Target, histidinol-phosphatase from Marispirochaeta: MIPLTNYHTHNSLCDGTGELEEYLATARRKGFAALGFTSHAPLPFINDWTLAEADLETYCSRVRELQKNSDPELYLGLEIDYIPGRMGPAEERWKQYRFDYTIGSVHMIPVDGKAWSIDGPDDEFLHLYRNVYNRDGTAMAVEYYRLLEEMIHKGGFTILGHLDLIKKKNLKMHFLNEEAPRYTDAVLRVLDSLADSGIFMEINSGGLFRGATEGVYPSFSILQEARRRGIPLVINSDAHTPEALDFHFNEACDLARKAGYRRTMMLLNGDWREIPLGEA

Starting minibinder: MTEKDKKLIQEVYEEAKELKPEVAEYIKELLAKGVIEGVEGEKREAVKELFKQMKVLFENIKKYEKSGVGAEKYSRQAKEVLKLYRKKLDELLK

Predicted complex (target, then binder):
Amino acid sequence: MIPLTNYHTHNSLCDGTGELEEYLATARRKGFAALGFTSHAPLPFINDWTLAEADLETYCSRVRELQKNSDPELYLGLEIDYIPGRMGPAEERWKQYRFDYTIGSVHMIPVDGKAWSIDGPDDEFLHLYRNVYNRDGTAMAVEYYRLLEEMIHKGGFTILGHLDLIKKKNLKMHFLNEEAPRYTDAVLRVLDSLADSGIFMEINSGGLFRGATEGVYPSFSILQEARRRGIPLVINSDAHTPEALDFHFNEACDLARKAGYRRTMMLLNGDWREIPLGEA
Amino acid sequence: MTEKDKKLIQEVYEEAKELKPEVAEYIKELLAKGVIEGVEGEKREAVKELFKQMKVLFENIKKYEKSGVGAEKYSRQAKEVLKLYRKKLDELLK
Repeated sequence: MIPLTNYHTHNSLCDGTGELEEYLATARRKGFAALGFTSHAPLPFINDWTLAEADLETYCSRVRELQKNSDPELYLGLEIDYIPGRMGPAEERWKQYRFDYTIGSVHMIPVDGKAWSIDGPDDEFLHLYRNVYNRDGTAMAVEYYRLLEEMIHKGGFTILGHLDLIKKKNLKMHFLNEEAPRYTDAVLRVLDSLADSGIFMEINSGGLFRGATEGVYPSFSILQEARRRGIPLVINSDAHTPEALDFHFNEACDLARKAGYRRTMMLLNGDWREIPLGEA
Repeated sequence: MTEKDKKLIQEVYEEAKELKPEVAEYIKELLAKGVIEGVEGEKREAVKELFKQMKVLFENIKKYEKSGVGAEKYSRQAKEVLKLYRKKLDELLK
């Protein structure tokens, strides 16, 4: 039986609900082998969804205290946005906190001094799509993937968050053709960079949990391409409530098997290990 | 330095005078020293980008202070962000 784990979670110190202790207690009740916290890192601008700078030390110390003799195993992480020229997972400042692991993510495209969200408020997304990219959704997606590639080359993190997040609003807005050659080429470049880096790709069920997407991040065809490149895989839910900790875990394992994965990565006893997926 | 760049810097300075006078004095001092005008190459583009970021920040400060909701939280956050921008500007102008 494959261990139940989740290494991409949020809580009330950022944009999730529930205290750290509630997450740990729920994970224990559900029979988790390991759990990691990855609150959103503070941003270099005013926002309402990340850790505040003032809370970062408290977040780290509280998780480390809970980690002592925890059941399930508990790990301290951070989800760090990449915004070129402003912040990213490779910055020296993160080393002082000695995170057990980190997630690197792109949630925004910077234009003229503002970082515009691709997955948050509809009006920010529509500004990018309509005003910056002149309704060229493929060009917008290509830039998103270029930022991912740039982040991967700079390194400094363990897991690439929600690889094809740019698709999040496509079910609703129909701005993107995922079959377009330019889109596919951009995705494959990111996968080649990942394969060379040793950074893990995650299956992330957050879009599905929220009803924003019809499936997980990434799309199945991307999972197949990642498998062919030997890219290590980790299974997460991007939980924003304690009840979401195990959401879609078994279904994600089945998707990984269907894509040809025989193993998934888990952080156990302090080390990332290849764990057999087994047979369904 | 283009006329557009000078206008951007002046706009940020005027916003700072209204919202954060200590930042306005800092900008005024830099202008008086001529260090902003003396930047070339990639550093000049970085300084321009940082002033664009400051403009966006002041627009947001006005928005949140005017609304009243969460104003103290956002004011504290803005203070932290402004410290970051000043540090970055100092490094670029060395």

All structures and outcomes here are computed predictions, not laboratory measurements.

## Candidate 1

E49->Y + K52->N + Q53->E + V56->H, all in binder helix 3, gives a far poorer predicted binder than the starting baseline. Originally, E49 hydrogen-bonds to the target's G113 backbone, K52 forms a salt bridge with target D112, Q53 hydrogen-bonds to target R86, and V56 rests against target K114. The candidate cannot be placed reliably. Losing the salt bridge may contribute, but no edit is isolated.

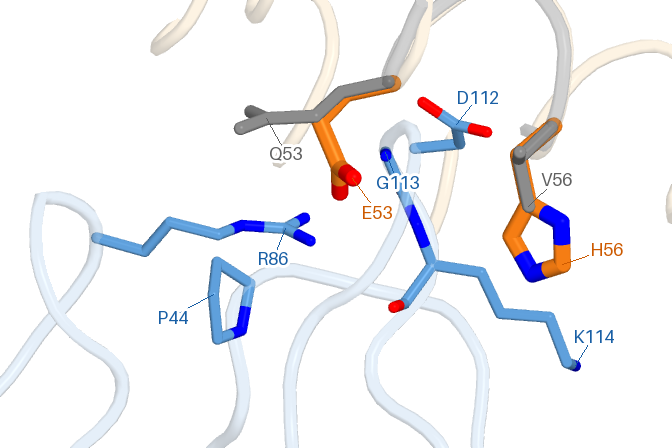
V56->H and Q53->E overlaid on the baseline pose, with old side chains gray, new ones orange, and target residues including R86, G113 and K114 blue. Dashes in these pictures mark polar contacts in a single prediction; a bond that most other predictions lack is treated as absent in the text.

## Candidate 2

Q53->Y alone also yields a far poorer predicted binder. Besides its hydrogen bond, Q53 fits against target R86 and G113. The new geometry is uncertain, but a rigid ring may be too bulky for that space.

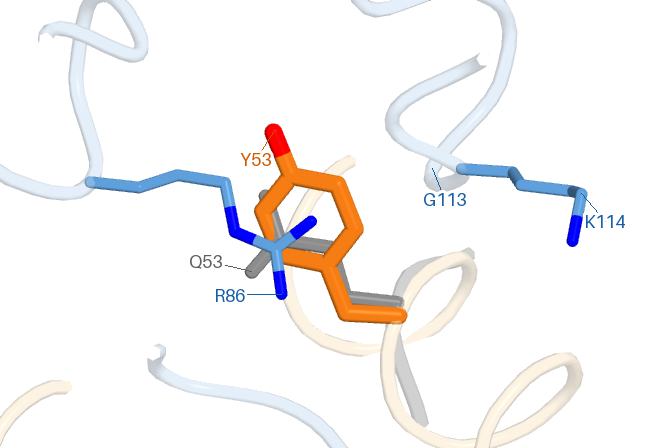
Q53->Y on the baseline pose, beside target R86, G113 and K114.

## Candidate 3

With Y85->D in helix 4, the design is a much poorer predicted binder. Y85 hydrogen-bonds to the target's P44 backbone and to R86. Aspartate could in principle pair with arginine, but is probably too short to replace these links, and no dependable binding mode emerges.

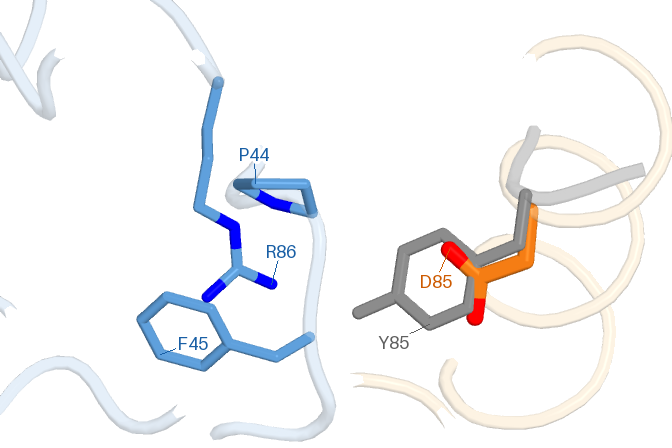
Y85->D on the baseline pose, near target P44, F45 and R86.

## Candidate 4

A78->L in helix 4 produces a better predicted binder and becomes the baseline. Both side chains touch I46 in a target loop, and the larger leucine plausibly buries this hydrophobic residue more fully. Elsewhere, binder N60 gains contact with I46, and binder K73 gains a hydrogen bond to the target's T50 backbone.

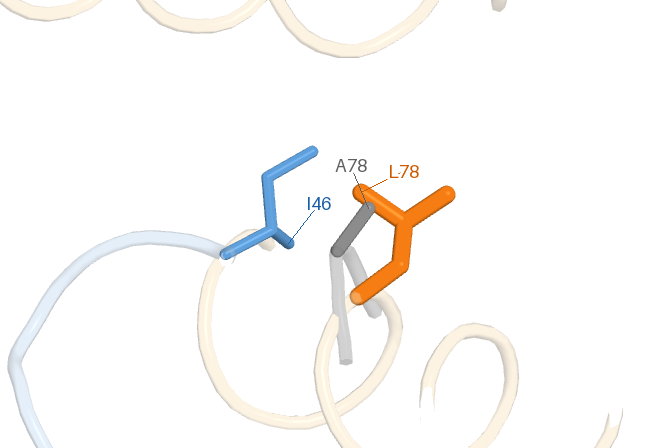
A78->L beside target I46.

## Candidate 5

E49->M + V56->Y + Y74->F + E80->D, spanning helices 3 and 4, makes a better predicted binder, and all four edits carry forward. M49 gives up the hydrogen bond to target G113 and only grazes that loop. Y56 keeps valine's contacts with target G113 and K114, while F74 stays against target I46. D80 retains contact with target E53 and a hydrogen bond to the A54 backbone, but loses the bond to the E53 backbone and the packing against A54. The broader surface of Y56 may help, although the contacts do not single out a cause.

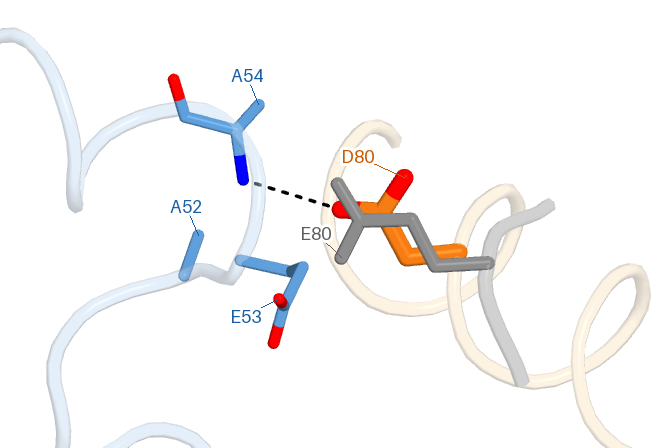
E80->D with target A52, E53 and A54.

## Candidate 6

K73->E in helix 4 leaves a far poorer predicted binder. The baseline lysine hydrogen-bonds to the target backbone at L13 and T50 and lies against A52. Glutamate cannot donate hydrogen bonds to backbone carbonyls, which may explain why the candidate finds no reliable placement.

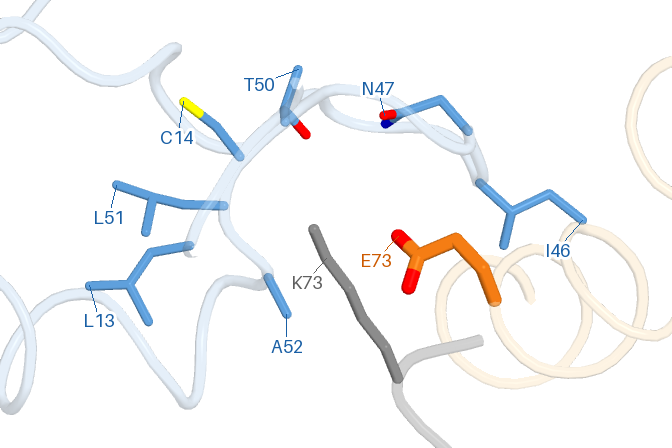
K73->E on the baseline pose, near target L13, T50 and A52.

## Candidate 7

N60->D in helix 3 gives a better predicted binder and joins the baseline. The edit adds a negative charge with little change in size, and both residues touch target I46, so the contacts do not explain the gain. Longer-range attraction to target K114 is one possibility, though no salt bridge is seen.

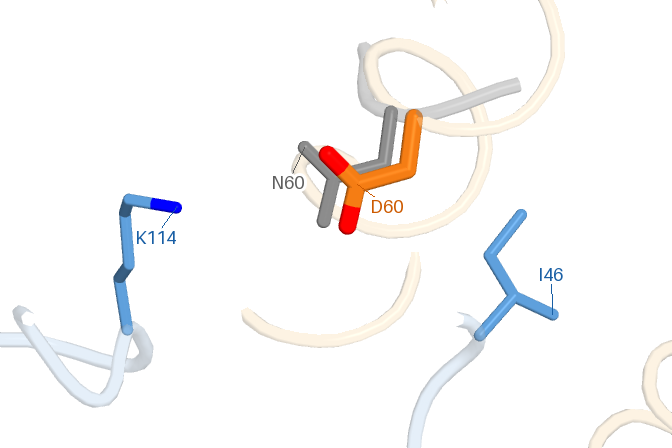
N60->D with target I46 and K114.

## Candidate 8

Combining K52->M + D60->Y + R76->K + Y85->K across helices 3 and 4 results in a far poorer predicted binder. In the baseline, K52 and R76 form salt bridges with target D112 and D55, D60 touches target I46, and Y85 bonds to target P44 and R86. Methionine cannot keep a salt bridge, and K85 may repel R86. With the new arrangement unresolved, the loss cannot be assigned to one edit.

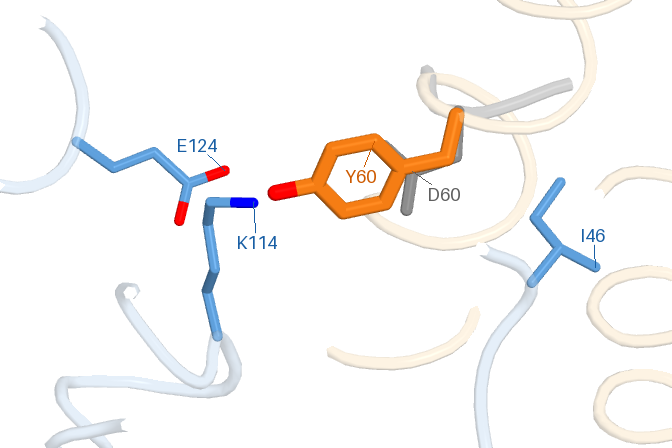
D60->Y on the baseline pose, near target I46, K114 and E124.

## Candidate 9

Y64->I + K73->Q + Q77->M + L78->Q, in the same two helices, is a much poorer predicted binder. Baseline Y64, Q77 and L78 all contact target I46, while Q77 and K73 hydrogen-bond to the target backbone, Q77 at N47. The edits plausibly thin the hydrophobic cover of I46 and disturb those bonds together, but the new contacts are too uncertain to read.

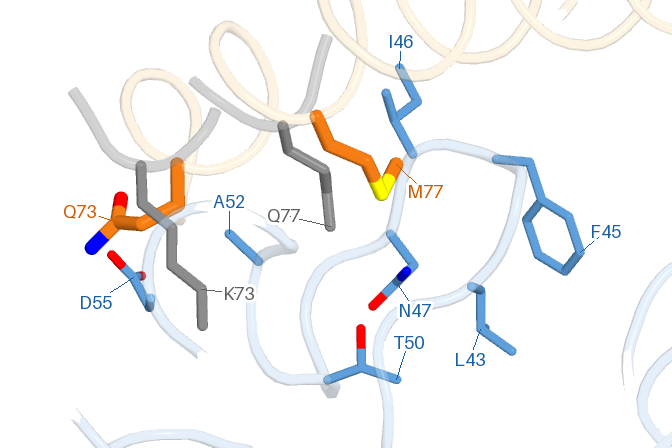
Q77->M and K73->Q on the baseline pose, near target I46, N47 and T50.

## Candidate 10

M49->L in helix 3 + K73->R + F74->H + R76->K in helix 4 makes a far poorer predicted binder. M49 hardly reaches the target, so the other edits are likelier causes. Histidine is a more polar neighbor for target I46, and exchanging lysine and arginine preserves charge but alters reach toward the target's backbone and D55. No trustworthy pose separates these explanations.

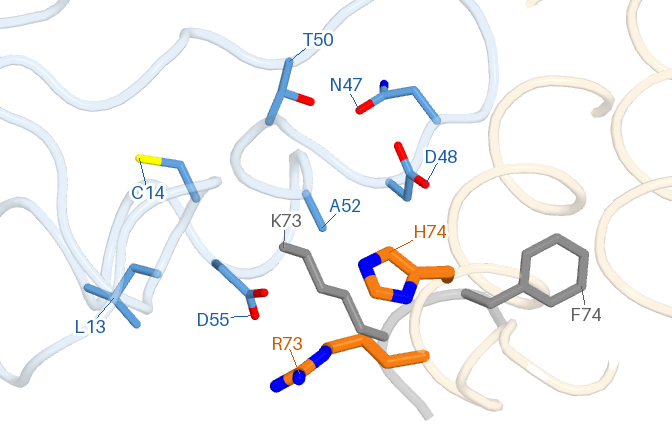
K73->R and F74->H on the baseline pose, near target L13, D48 and T50.

## Candidate 11

On its own, D60->Y in helix 3 gives a far poorer predicted binder. Y60 still touches target I46, and binder M49 gains contact with target G113, but binder Y64 loses I46 and binder V81 loses target P44. Since both asparagine and aspartate fare better here, the bulky ring probably shifts the surrounding interface. This edit may also contribute to candidate 8's result.

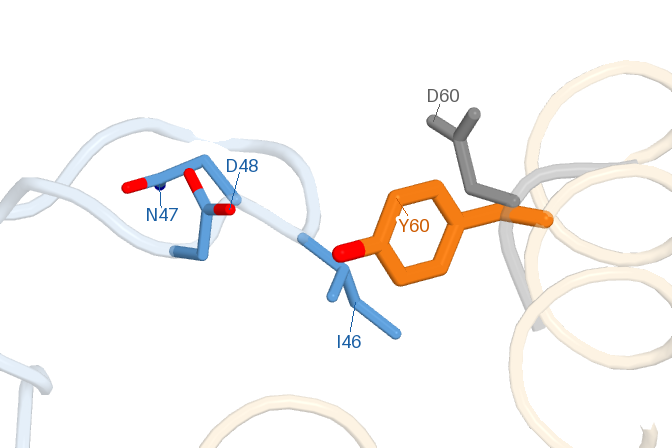
D60->Y with target I46, N47 and D48.

## Candidate 12

After L57->K in helix 3, the design is a far poorer predicted binder. L57 belongs to the hydrophobic cluster around target I46. Burying a charge there is likely costly, consistent with the absence of a well-defined complex.

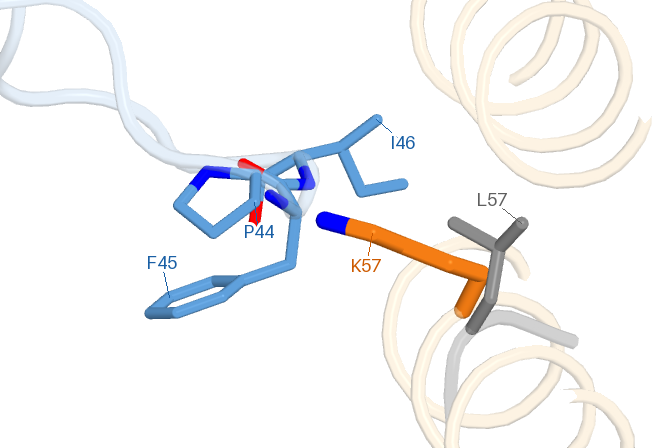
L57->K on the baseline pose, beside target P44, F45 and I46.

## Candidate 13

K73->R + F74->L + V81->S + L84->F, all in helix 4, yields a much poorer predicted binder. In the baseline, K73 bonds to the target backbone, F74 meets target I46, V81 covers target P44 and F45, and L84 touches P44. Serine may weaken this nonpolar packing and phenylalanine may crowd it, but the candidate's position is uncertain. K73->R is shared with candidate 10, and neither isolates its effect.

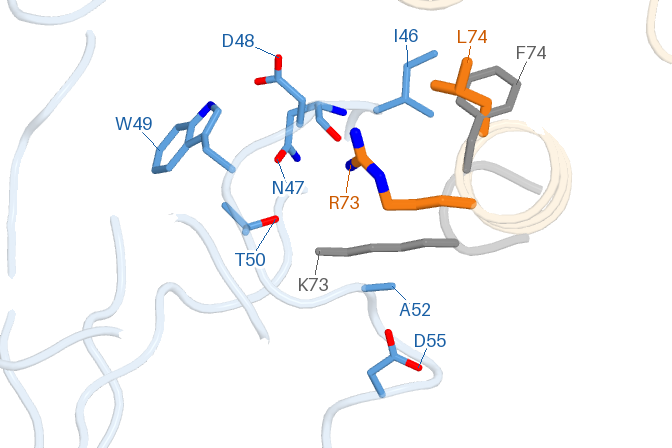
K73->R and F74->L on the baseline pose, near target I46, T50 and A52.

## Candidate 14

The helix 4 reversion D80->E gives a comparable predicted binder, and the baseline keeps D80. Glutamate preserves contact with target E53 and the bond to the A54 backbone, and adds a bond to the E53 backbone without evident benefit. Either carboxylate appears to suit the start of this target helix, where backbone amides are typically exposed.

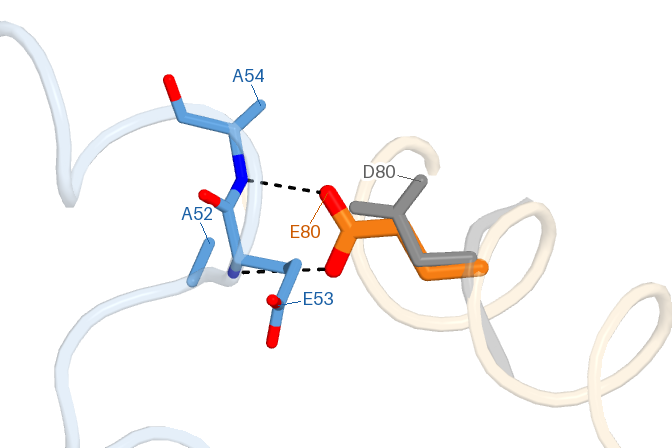
D80->E with target A52, E53 and A54.

## Final design and target preferences

Candidate 7 is the best overall and a far better predicted binder than the start, with a confidently modelled interface. It carries E49->M + V56->Y + N60->D + Y74->F + A78->L + E80->D.

Final sequence: MTEKDKKLIQEVYEEAKELKPEVAEYIKELLAKGVIEGVEGEKREAVKMLFKQMKYLFEDIKKYEKSGVGAEKFSRQLKDVLKLYRKKLDELLK

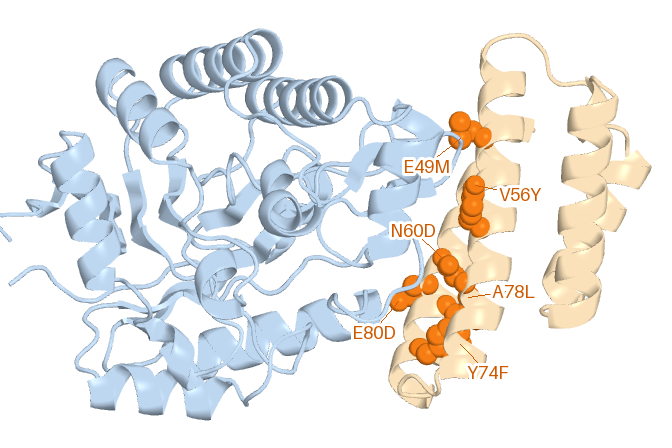
The final complex, with the target pale blue, the binder pale orange, and side chains that differ from the start as orange spheres.

The predictions favor a largely hydrophobic surface on binder helices 3 and 4 around the target loop from P44 to I46. Binder L57, Y64, F74 and L78 surround I46, while V81 and L84 cover the preceding residues. Leucine is preferred to alanine at 78 and to lysine at 57, and position 60 favors a small side chain, with aspartate the best tried.

Around this core, the predictions favor keeping binder K73 and Y85 as hydrogen-bond donors to the target backbone, Q53 beside target R86, and either acidic residue at 80. Binder Y56, Q77 and the salt bridges from K52 and R76 also form part of the interface, but are edited only in combinations. The clearest things to avoid are aromatic bulk at 53 or 60, a positive charge at 57, charge reversal at 73, and a short acidic side chain at 85.